The target is a type II toxin-antitoxin system PemK/MazF family toxin from a Campylobacteraceae bacterium.

Target sequence: MKRIEQGDIYLVNFGRKYNSEIGKIRPAVIVQHDMLNRTLPHVRYKGVLVVPLTTDDVITEYKITVSKRENLHKDSFIIANWICTIDYTHILFEKGRLTKLRAQEIEELKKRICALM

Starting antibody Fv, numbered sequentially along each chain: VH: DVQLQESGPSLVKPSQTLSLTCSVTGDSSSSGAVSWIRKFPGNRLEYMGFVFDDEVIVYNPSLKSRISITRDTSKNQYYLDLNSVTTEDTATYYCANFSYEYWGQGTLVTVSA VL: DIVLTQSPATLSVTPGNSVSLSCRASQSVDNLLHWYQQKSHESPRLLIKYASTLVSGIPSRFSGSGSGTDFTLSINSVETEDFGMYFCQQTETAISTFGGGTKLEIK

Predicted starting complex, target first:
């Protein structure tokens, strides 16, 4: 079972669509802490907490900019309230880990998610 | 089932741009990306890259200044452009789906004067 | 780049015998190592994904093992249709790489 880490960015299939029978694929950030990531081999329901990236520059106070970097050609944005849970098997490991958030970006993301509650 | 087919010229002159098309049929699972791979004379395989929604771009560094991979979303077609070719770009070019379970038949492109 | 070294470069075998092909990675690729067969004038055919998972439709005489840096493709009771080139591929990094191949030929 491939190990994932907080801040990793992978391509993720966000569920099945009735039209086309393919879910929407987006780059997404693994948000959950690494203690949860380490337990995935040992749990029945392998839910993973993620936030998708978008290139749409949404005007909101909950936006975090992820500047372009290795394998991300455009500036991307995280909209903190777009957090969701996906099944581990929806992480598309065939294309490898695209990149990883910087530690400061992870800390800012945590603040923005907590501020929504 | 997914079917992929490469098309384009079989002969390209040095310094020109090699342009290939990958046509995908039967696919709701390609998810907007194919990979391009080439096989040189002598059986060496080289991963060239893939592009997803022009926001995720993965190009082999050996090609990064010369390669462009794009998609026409309305036609389910993927395009490879390789600029400024030399005879060392002579190879069989393949496209493969996201999971590498389906490959096109390959197209031999010869670069010579 | 992660370098994949395949050995032997050529393997001669009499049909009915069993063989093992080696792939060694220059650094760990976890289980993100895949095996392909390619016959003359054909496209690569995925045999094994994730080191040990047999692809649907591939004969059960093919099996894979290993993790990290050392991987093995095994073929039990080689059949005449099995002769050709075999490649390993890693997908741990976004820039995938392939091994140099092992040619399986009739002895």
């Amino acid at each position: 079972m491939k190990r994932i880490e907080q801040g990793d960015i992978y391509l993720v299939n966000f569920g099945r669509k009735y039209n086309s029978e393919i879910g929407k694929i987006r780059p997404a950030v693994i948000v959950q802490h690494d203690m949860l990531n380490r337990t995935l081999p040992h749990v029945r329901y392998k839910g993973v907490l993620v936030v998708p990236l978008t290139t749409d520059d949404v005007i909101t106070e909950y936006k975090i900019t992820v500047s372009k970097r290795e394998n991300l050609h455009k500036d991307s944005f995280i909209i903190a309230n777009w957090i969701c849970t996906i099944d581990y098997t929806h992480i598309l490991f065939e294309k490898g880990r695209l990149t990883k958030l910087r530690a400061q970006e992870i800390e800012e993301l945590k603040k923005r998610i907590c501020a929504l509650m | 089932d997914v079917q992929l087919q490469e098309s384009g010229p079989s002969l390209v002159k040095p310094s020109q741009t090699l342009s290939l098309t990958c046509s995908v049929t039967g696919d709701s699972s390609s998810s907007g990306a194919v990979s391009w791979i080439r096989k040189f004379p002598g059986n060496r395989l080289e991963y060239m890259g893939f592009v997803f929604d022009d926001e995720v771009i993965v190009y082999n560094p050996s090609l990064k200044s010369r390669i462009s991979i794009t998609r026409d979303t309305s036609k389910n077609q993927y395009y490879l452009d390789l600029n400024s070719v030399t005879t060392e770009d002579t190879a069989t070019y393949y496209c493969a789906n996201f999971s590498y379970e389906y490959w096109g038949q390959g197209t031999l492109v010869t670069v010579s004067a | 780049d992660i370098v994949l070294t395949q050995s032997p470069a050529t393997l001669s075998v009499t049909p009915g015998n069993s063989v093992s092909l080696s792939c060694r990675a220059s650094q760990s690729v976890d289980n993100l190592l895949h095996w392909y067969q390619q016959k003359s004038h054909e496209s690569p055919r995925l045999l094994i994904k994730y080191a040990s998972t047999l692809v649907s439709g591939i004969p059960s005489r093919f099996s894979g093992s290993g993790s990290g840096t050392d991987f093995t493709l095994s073929i039990n009771s080689v059949e005449t249709e099995d002769f050709g080139m075999y490649f390993c591929q890693q997908t741990e990094t976004a820039i995938s790489t392939f091994g140099g191949g092992t040619k399986l030929e009739i002895k």

All structures and binding changes here come from computation, not experiment.

## Step 1: Heavy-chain V58I

Problem: Heavy-chain V58, in CDR-H2, rests against target N71. What's your call on V58I: keep, cut, or indifferent?

Solution: Cut; predicted binding worsens. The model cannot place the antibody reliably, so the cause is unclear.

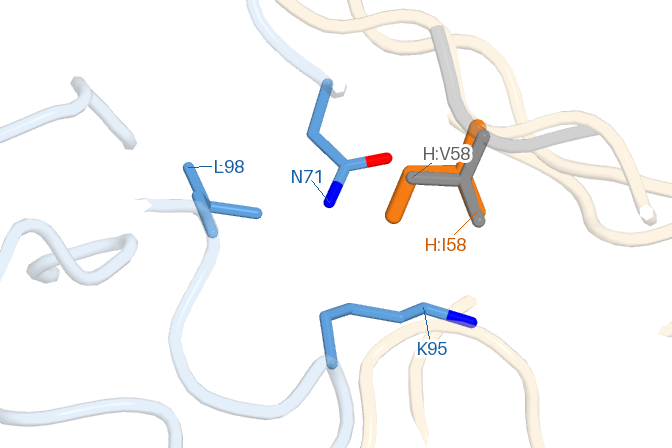
Heavy-chain V58I with target N71, K95 and L98; close-ups show old side chains gray, new ones orange and target residues blue. Each close-up shows one of several predicted models, with close polar atoms joined by dashes; only those that persist from model to model count as bonds in the text.

## Step 2: Heavy-chain S31N

Problem: Heavy-chain S31, in CDR-H1, grazes target I22. Is S31N a help, a hindrance, or neither?

Solution: Neither, really, by prediction. The asparagine reaches target I25, but that contact apparently adds little here.

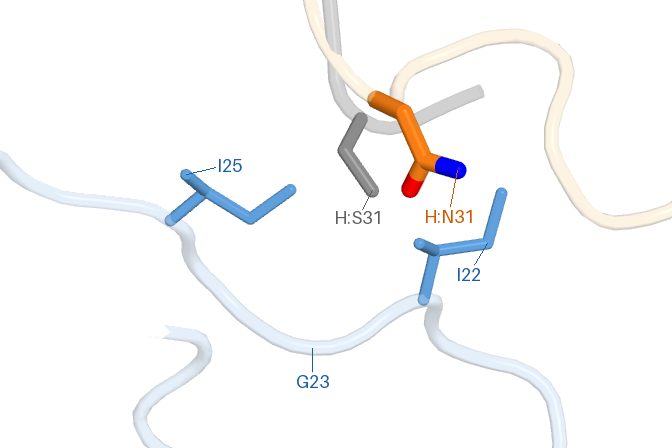
Heavy-chain S31N with target I22, G23 and I25.

## Step 3: Heavy-chain D54L and V58Q

Problem: In CDR-H2, heavy-chain D54 forms a salt bridge with target K74, and V58 meets target N71. Does the D54L/V58Q variant hold on more tightly?

Solution: Seemingly not; its predicted grip loosens sharply, and no trustworthy complex emerges. Leucine cannot keep the salt bridge, which may matter, but either substitution could be responsible.

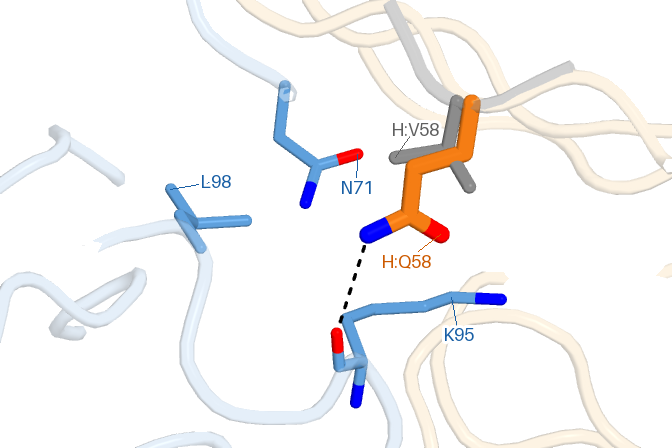
Heavy-chain V58Q with target N71, K95 and L98.

## Step 4: Heavy-chain S28D, light-chain Y50H

Problem: Heavy-chain S28, in CDR-H1, makes no lasting contact, while light-chain Y50, in CDR-L2, hydrogen-bonds to target E94. Is binding impaired by S28D with Y50H?

Solution: No, it's predicted to be preserved. The aspartate stays unengaged and the histidine only brushes target E94, suggesting that the hydrogen bond is dispensable.

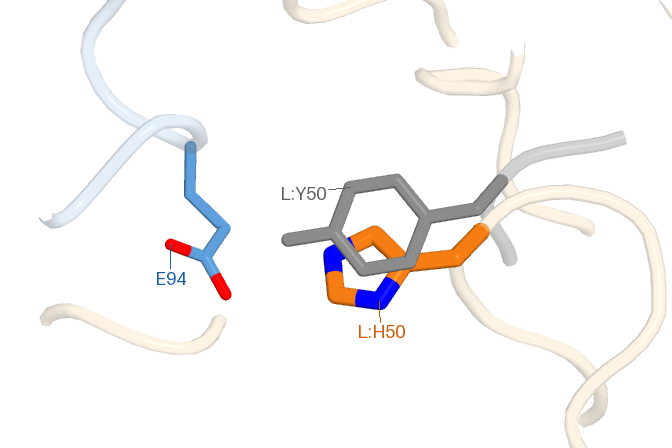
Light-chain Y50H with target E94.

## Step 5: Light-chain E92H

Problem: Light-chain E92, in CDR-L3, forms a salt bridge with target K2. Keep E92H, cut it, or stay indifferent?

Solution: Indifferent; predicted binding is flat. Histidine lies against the lysine and hydrogen-bonds to it, perhaps compensating for the lost charge pair. The parent sequence is still the starting one.

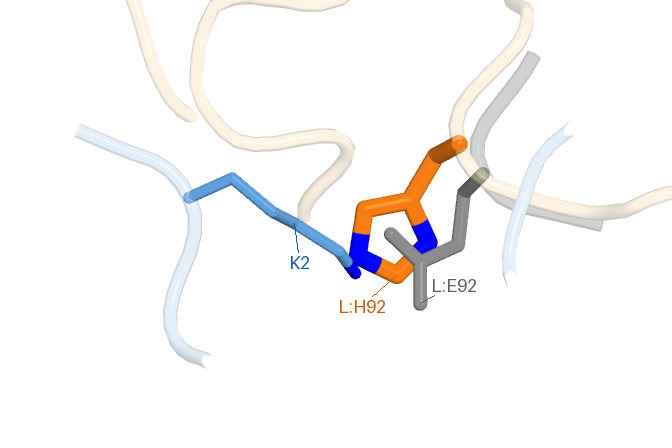
Light-chain E92H with target K2.

## Step 6: Heavy-chain E55V

Problem: Heavy-chain E55, in CDR-H2, forms a salt bridge with target R26, touches target P27 and T55, and shares a backbone hydrogen bond with target H73. What's your verdict on E55V: help, hindrance, or neither?

Solution: A predicted help, and E55V enters the parent sequence. Valine keeps the backbone bond and nestles against target T55 and K74. Heavy-chain V56 gains contact with target L11, and heavy-chain I57 a backbone hydrogen bond to target H73.

Both this position and heavy-chain D53 lose their salt bridges to target R26. A nonpolar side chain may seat the loop better and spare the cost of stripping water from a charge.

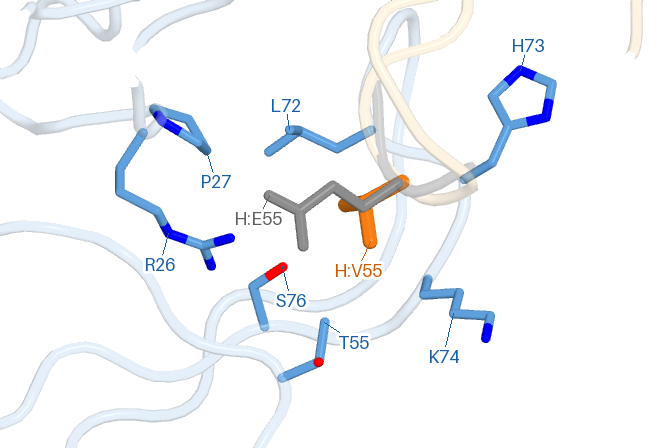
Heavy-chain E55V with target R26, T55, H73 and K74.

## Step 7: Heavy-chain F98R

Problem: Heavy-chain F98, in CDR-H3, contacts target L11, L92, E94 and K95, with a backbone hydrogen bond to the last. Does the F98R variant grip more tightly?

Solution: Seemingly yes, in the model, so F98R is carried forward. Arginine forms a salt bridge with target E94 and lies along target I25, L92 and K95, while heavy-chain A33 gains a backbone hydrogen bond to that lysine. Arginine's long stem probably replaces some of the ring's packing while its tip adds a complementary charge.

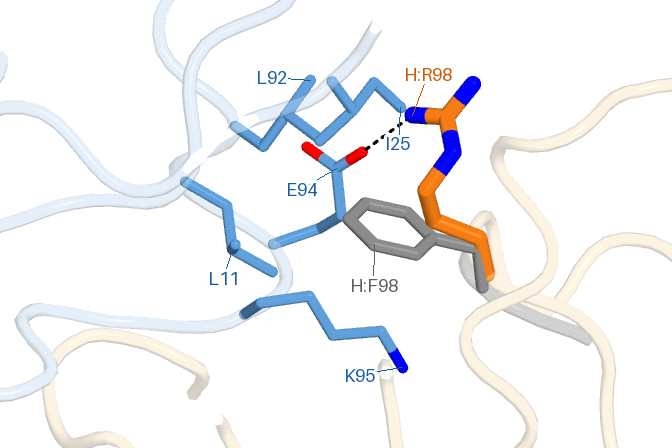
Heavy-chain F98R with target I25, L92, E94 and K95.

## Step 8: Heavy-chain S31E, light-chain Y50L

Problem: Heavy-chain S31 now skims target I25, and light-chain Y50 hydrogen-bonds to target E94. Do S31E and Y50L together impair binding?

Solution: No, computed binding holds, and the parent sequence stands. Glutamate leans on target I25, while leucine finds no regular partner. Again the tyrosine's bond looks optional, though opposing effects could cancel.

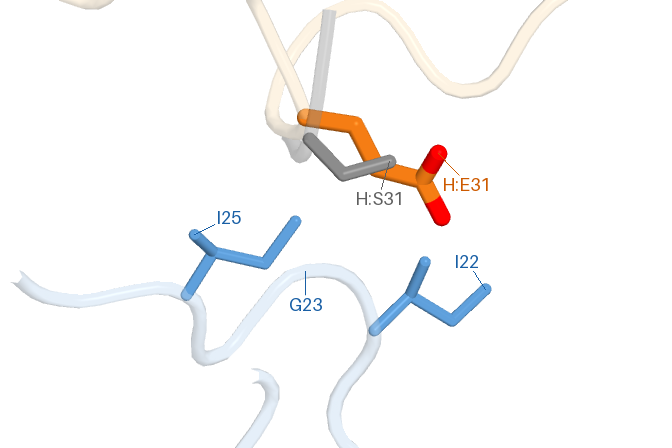
Heavy-chain S31E with target I22, G23 and I25.

## Step 9: Heavy-chain F50Y, light-chain T91V

Problem: Heavy-chain F50, in CDR-H2, sits against target L11 and K95. Light-chain T91, in CDR-L3, touches target E94. Your call on F50Y with T91V: keep, cut, or indifferent?

Solution: Keep both; predicted binding improves. Tyrosine stays against target K95 and hydrogen-bonds to its backbone, while valine retains the target E94 contact. Light-chain D30 loses its salt bridge to target K2. The added hydroxyl is a plausible source of the gain, but neither substitution is tested alone.

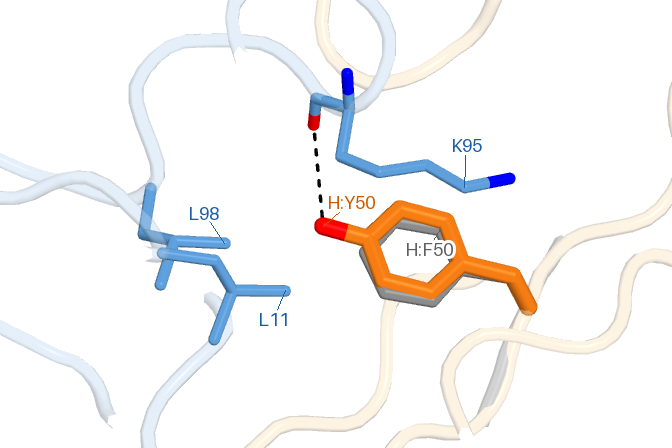
Heavy-chain F50Y with target L11, K95 and L98.

## Step 10: Heavy-chain V58I and R98E

Problem: Heavy-chain V58 touches target N71, while heavy-chain R98 pairs with target E94 and contacts I25, L92 and K95. Is V58I with R98E a help, a hindrance, or neither?

Solution: A large predicted hindrance. Isoleucine still meets target N71, but glutamate retains only target K95, and heavy-chain V56 slips off target L11 and P27. Reversing the charge that paired with target E94 probably hurts, although V58I also fared worse alone.

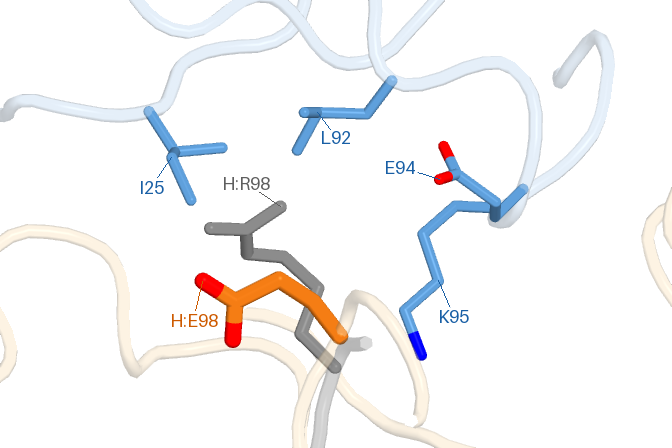
Heavy-chain R98E with target I25, L92, E94 and K95.

## Step 11: Heavy-chain A33I and R98N

Problem: Heavy-chain A33, in CDR-H1, touches target K95 and makes a backbone hydrogen bond to it. Heavy-chain R98 pairs with target E94. Does the A33I/R98N variant hold tighter?

Solution: Seemingly not; its modelled grip loosens. Isoleucine touches target K95 without the hydrogen bond, and asparagine hardly reaches target L92, E94 or K95. Losing arginine's length and charge is a likely cause, though A33I may contribute.

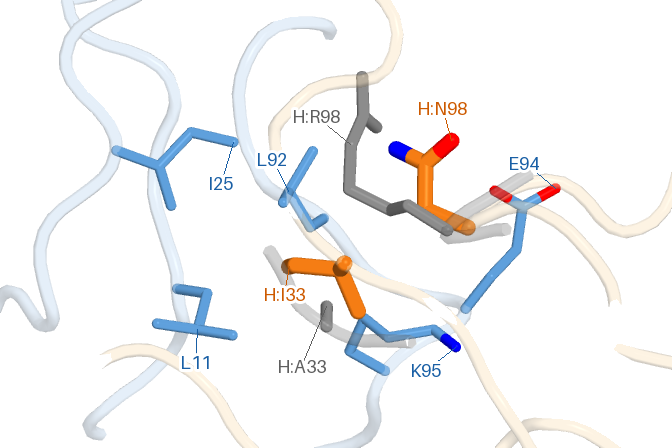
Heavy-chain A33I and R98N with target I25, L92, E94 and K95.

## Step 12: Heavy-chain F52S and Y100A

Problem: Heavy-chain F52, in CDR-H2, covers target L11 and I25. Heavy-chain Y100, in CDR-H3, hydrogen-bonds to target K95. Is binding impaired by F52S with Y100A?

Solution: Yes, severely impaired in the prediction, with no dependable binding geometry. Removing both rings plausibly leaves the hydrophobic patch uncovered and the lysine less supported, but their shares cannot be separated.

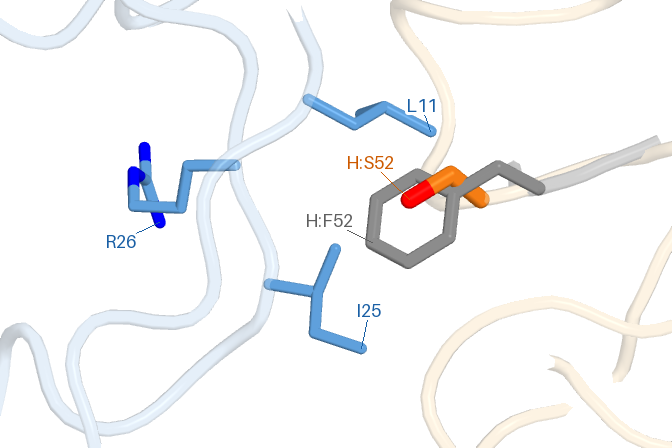
Heavy-chain F52S with target L11, I25 and R26.

## Step 13: Heavy-chain S31N, light-chain D30Y

Problem: Heavy-chain S31 grazes target I25, and light-chain D30, in CDR-L1, rests on target K2. S31N with D30Y: keep, cut, or indifferent?

Solution: Keep; predicted binding improves, and both join the parent sequence. Asparagine touches target I25 and hydrogen-bonds to the backbone of target G23 and I25. Tyrosine lies against target K2, to which light-chain E92 gains a backbone hydrogen bond. Heavy-chain A33 loses its bond to target K95.

S31N alone was neutral in an earlier parent sequence, so the gain could reflect D30Y, the changed surroundings, or both.

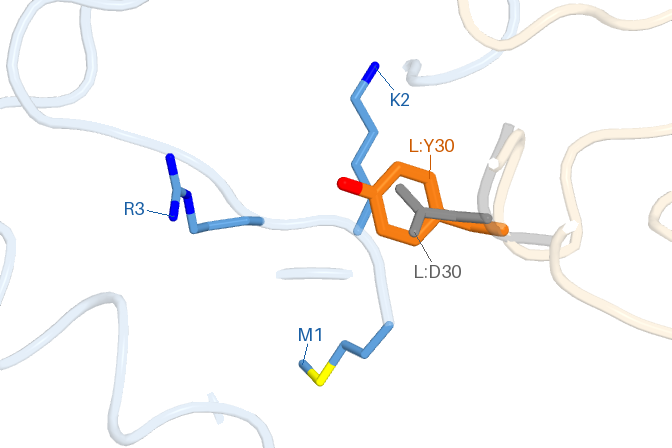
Light-chain D30Y with target M1, K2 and R3.

## Step 14: Heavy-chain V55L and Y100V

Problem: Heavy-chain V55 touches target K74 and bonds to the backbone of target H73. Heavy-chain Y100 hydrogen-bonds to target K95. Is V55L with Y100V a help, a hindrance, or neither?

Solution: Neither, really, as computed, so the parent sequence stays. Leucine keeps the backbone bond and spreads across target T55, L72, K74 and S76. The new valine scarcely meets target K95. Extra packing may offset the lost hydrogen bond, or both changes may matter little.

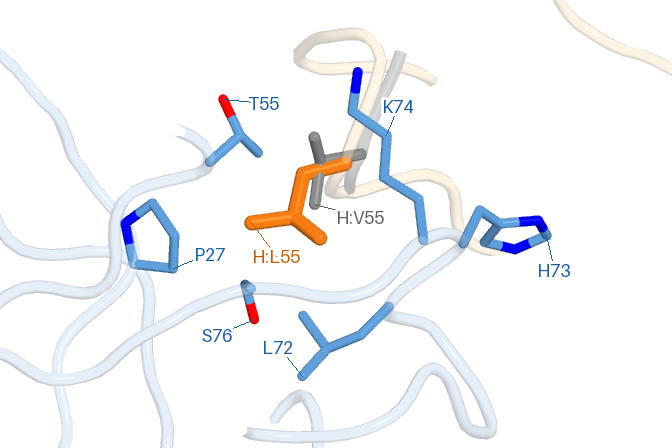
Heavy-chain V55L with target T55, L72, H73, K74 and S76.

## Step 15: Heavy-chain Y100E, light-chain A94E

Problem: Heavy-chain Y100 hydrogen-bonds to target K95, and light-chain A94, in CDR-L3, brushes target K95, G96 and R97. Does the Y100E/A94E variant hold on more tightly?

Solution: Seemingly not; its predicted grip is far looser. Heavy-chain E100 forms a salt bridge with target K95, but heavy-chain S35 and Y50 lose their hydrogen bonds to that residue. Light-chain E94 hydrogen-bonds to target N71 yet sits near target E70. Repulsion there and the disrupted bonds around the lysine may both contribute.

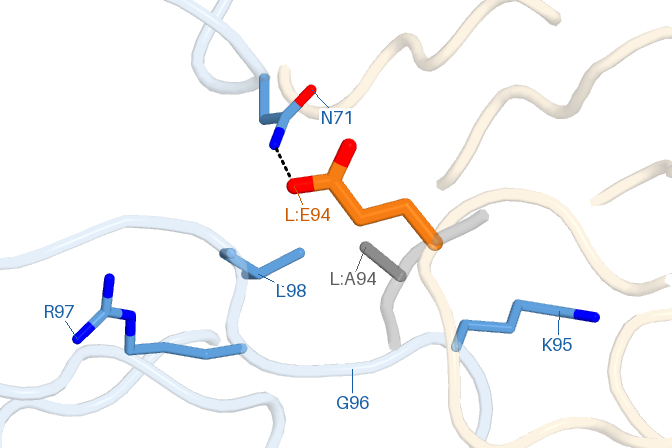
Light-chain A94E with target N71, K95, G96 and R97.

## What this target wants

The best design carries heavy-chain S31N, F50Y, E55V and F98R with light-chain D30Y and T91V. It has a confidently modelled interface and is predicted to bind far better than the start.

Its sequence: VH: DVQLQESGPSLVKPSQTLSLTCSVTGDSSSNGAVSWIRKFPGNRLEYMGYVFDDVVIVYNPSLKSRISITRDTSKNQYYLDLNSVTTEDTATYYCANRSYEYWGQGTLVTVSA VL: DIVLTQSPATLSVTPGNSVSLSCRASQSVYNLLHWYQQKSHESPRLLIKYASTLVSGIPSRFSGSGSGTDFTLSINSVETEDFGMYFCQQVETAISTFGGGTKLEIK

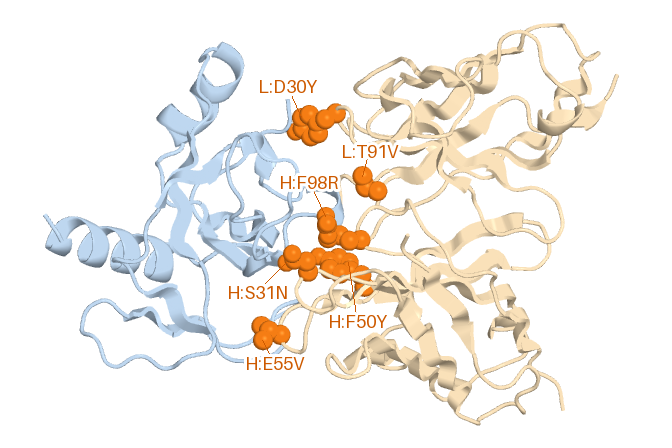
The whole final complex, with the target pale blue, the antibody pale orange and side chains that differ from the start as orange spheres.

The predictions favor a long, positive side chain at heavy-chain 98, pairing with target E94, and a nonpolar one at heavy-chain 55, beside target K74. These have the clearest support, each from a single substitution.

The favored design also offers target K95 neutral hydrogen-bond partners in heavy-chain S35, Y50 and Y100. Hydrophobic heavy-chain F52 and V56 cover the patch formed by target L11, I25, P27 and L98. Heavy-chain N31 bonds to the target backbone, heavy-chain D54 pairs with target K74, and light-chain Y30 and E92 hold target K2. Light-chain 50 and 92 appear tolerant of change.

The predictions disfavor enlarging heavy-chain V58. On the weaker evidence of paired substitutions, they also disfavor short or acidic residues at heavy-chain 98, losing the heavy-chain D54 charge, shrinking heavy-chain F52 and Y100 together, and placing glutamates at heavy-chain 100 and light-chain 94.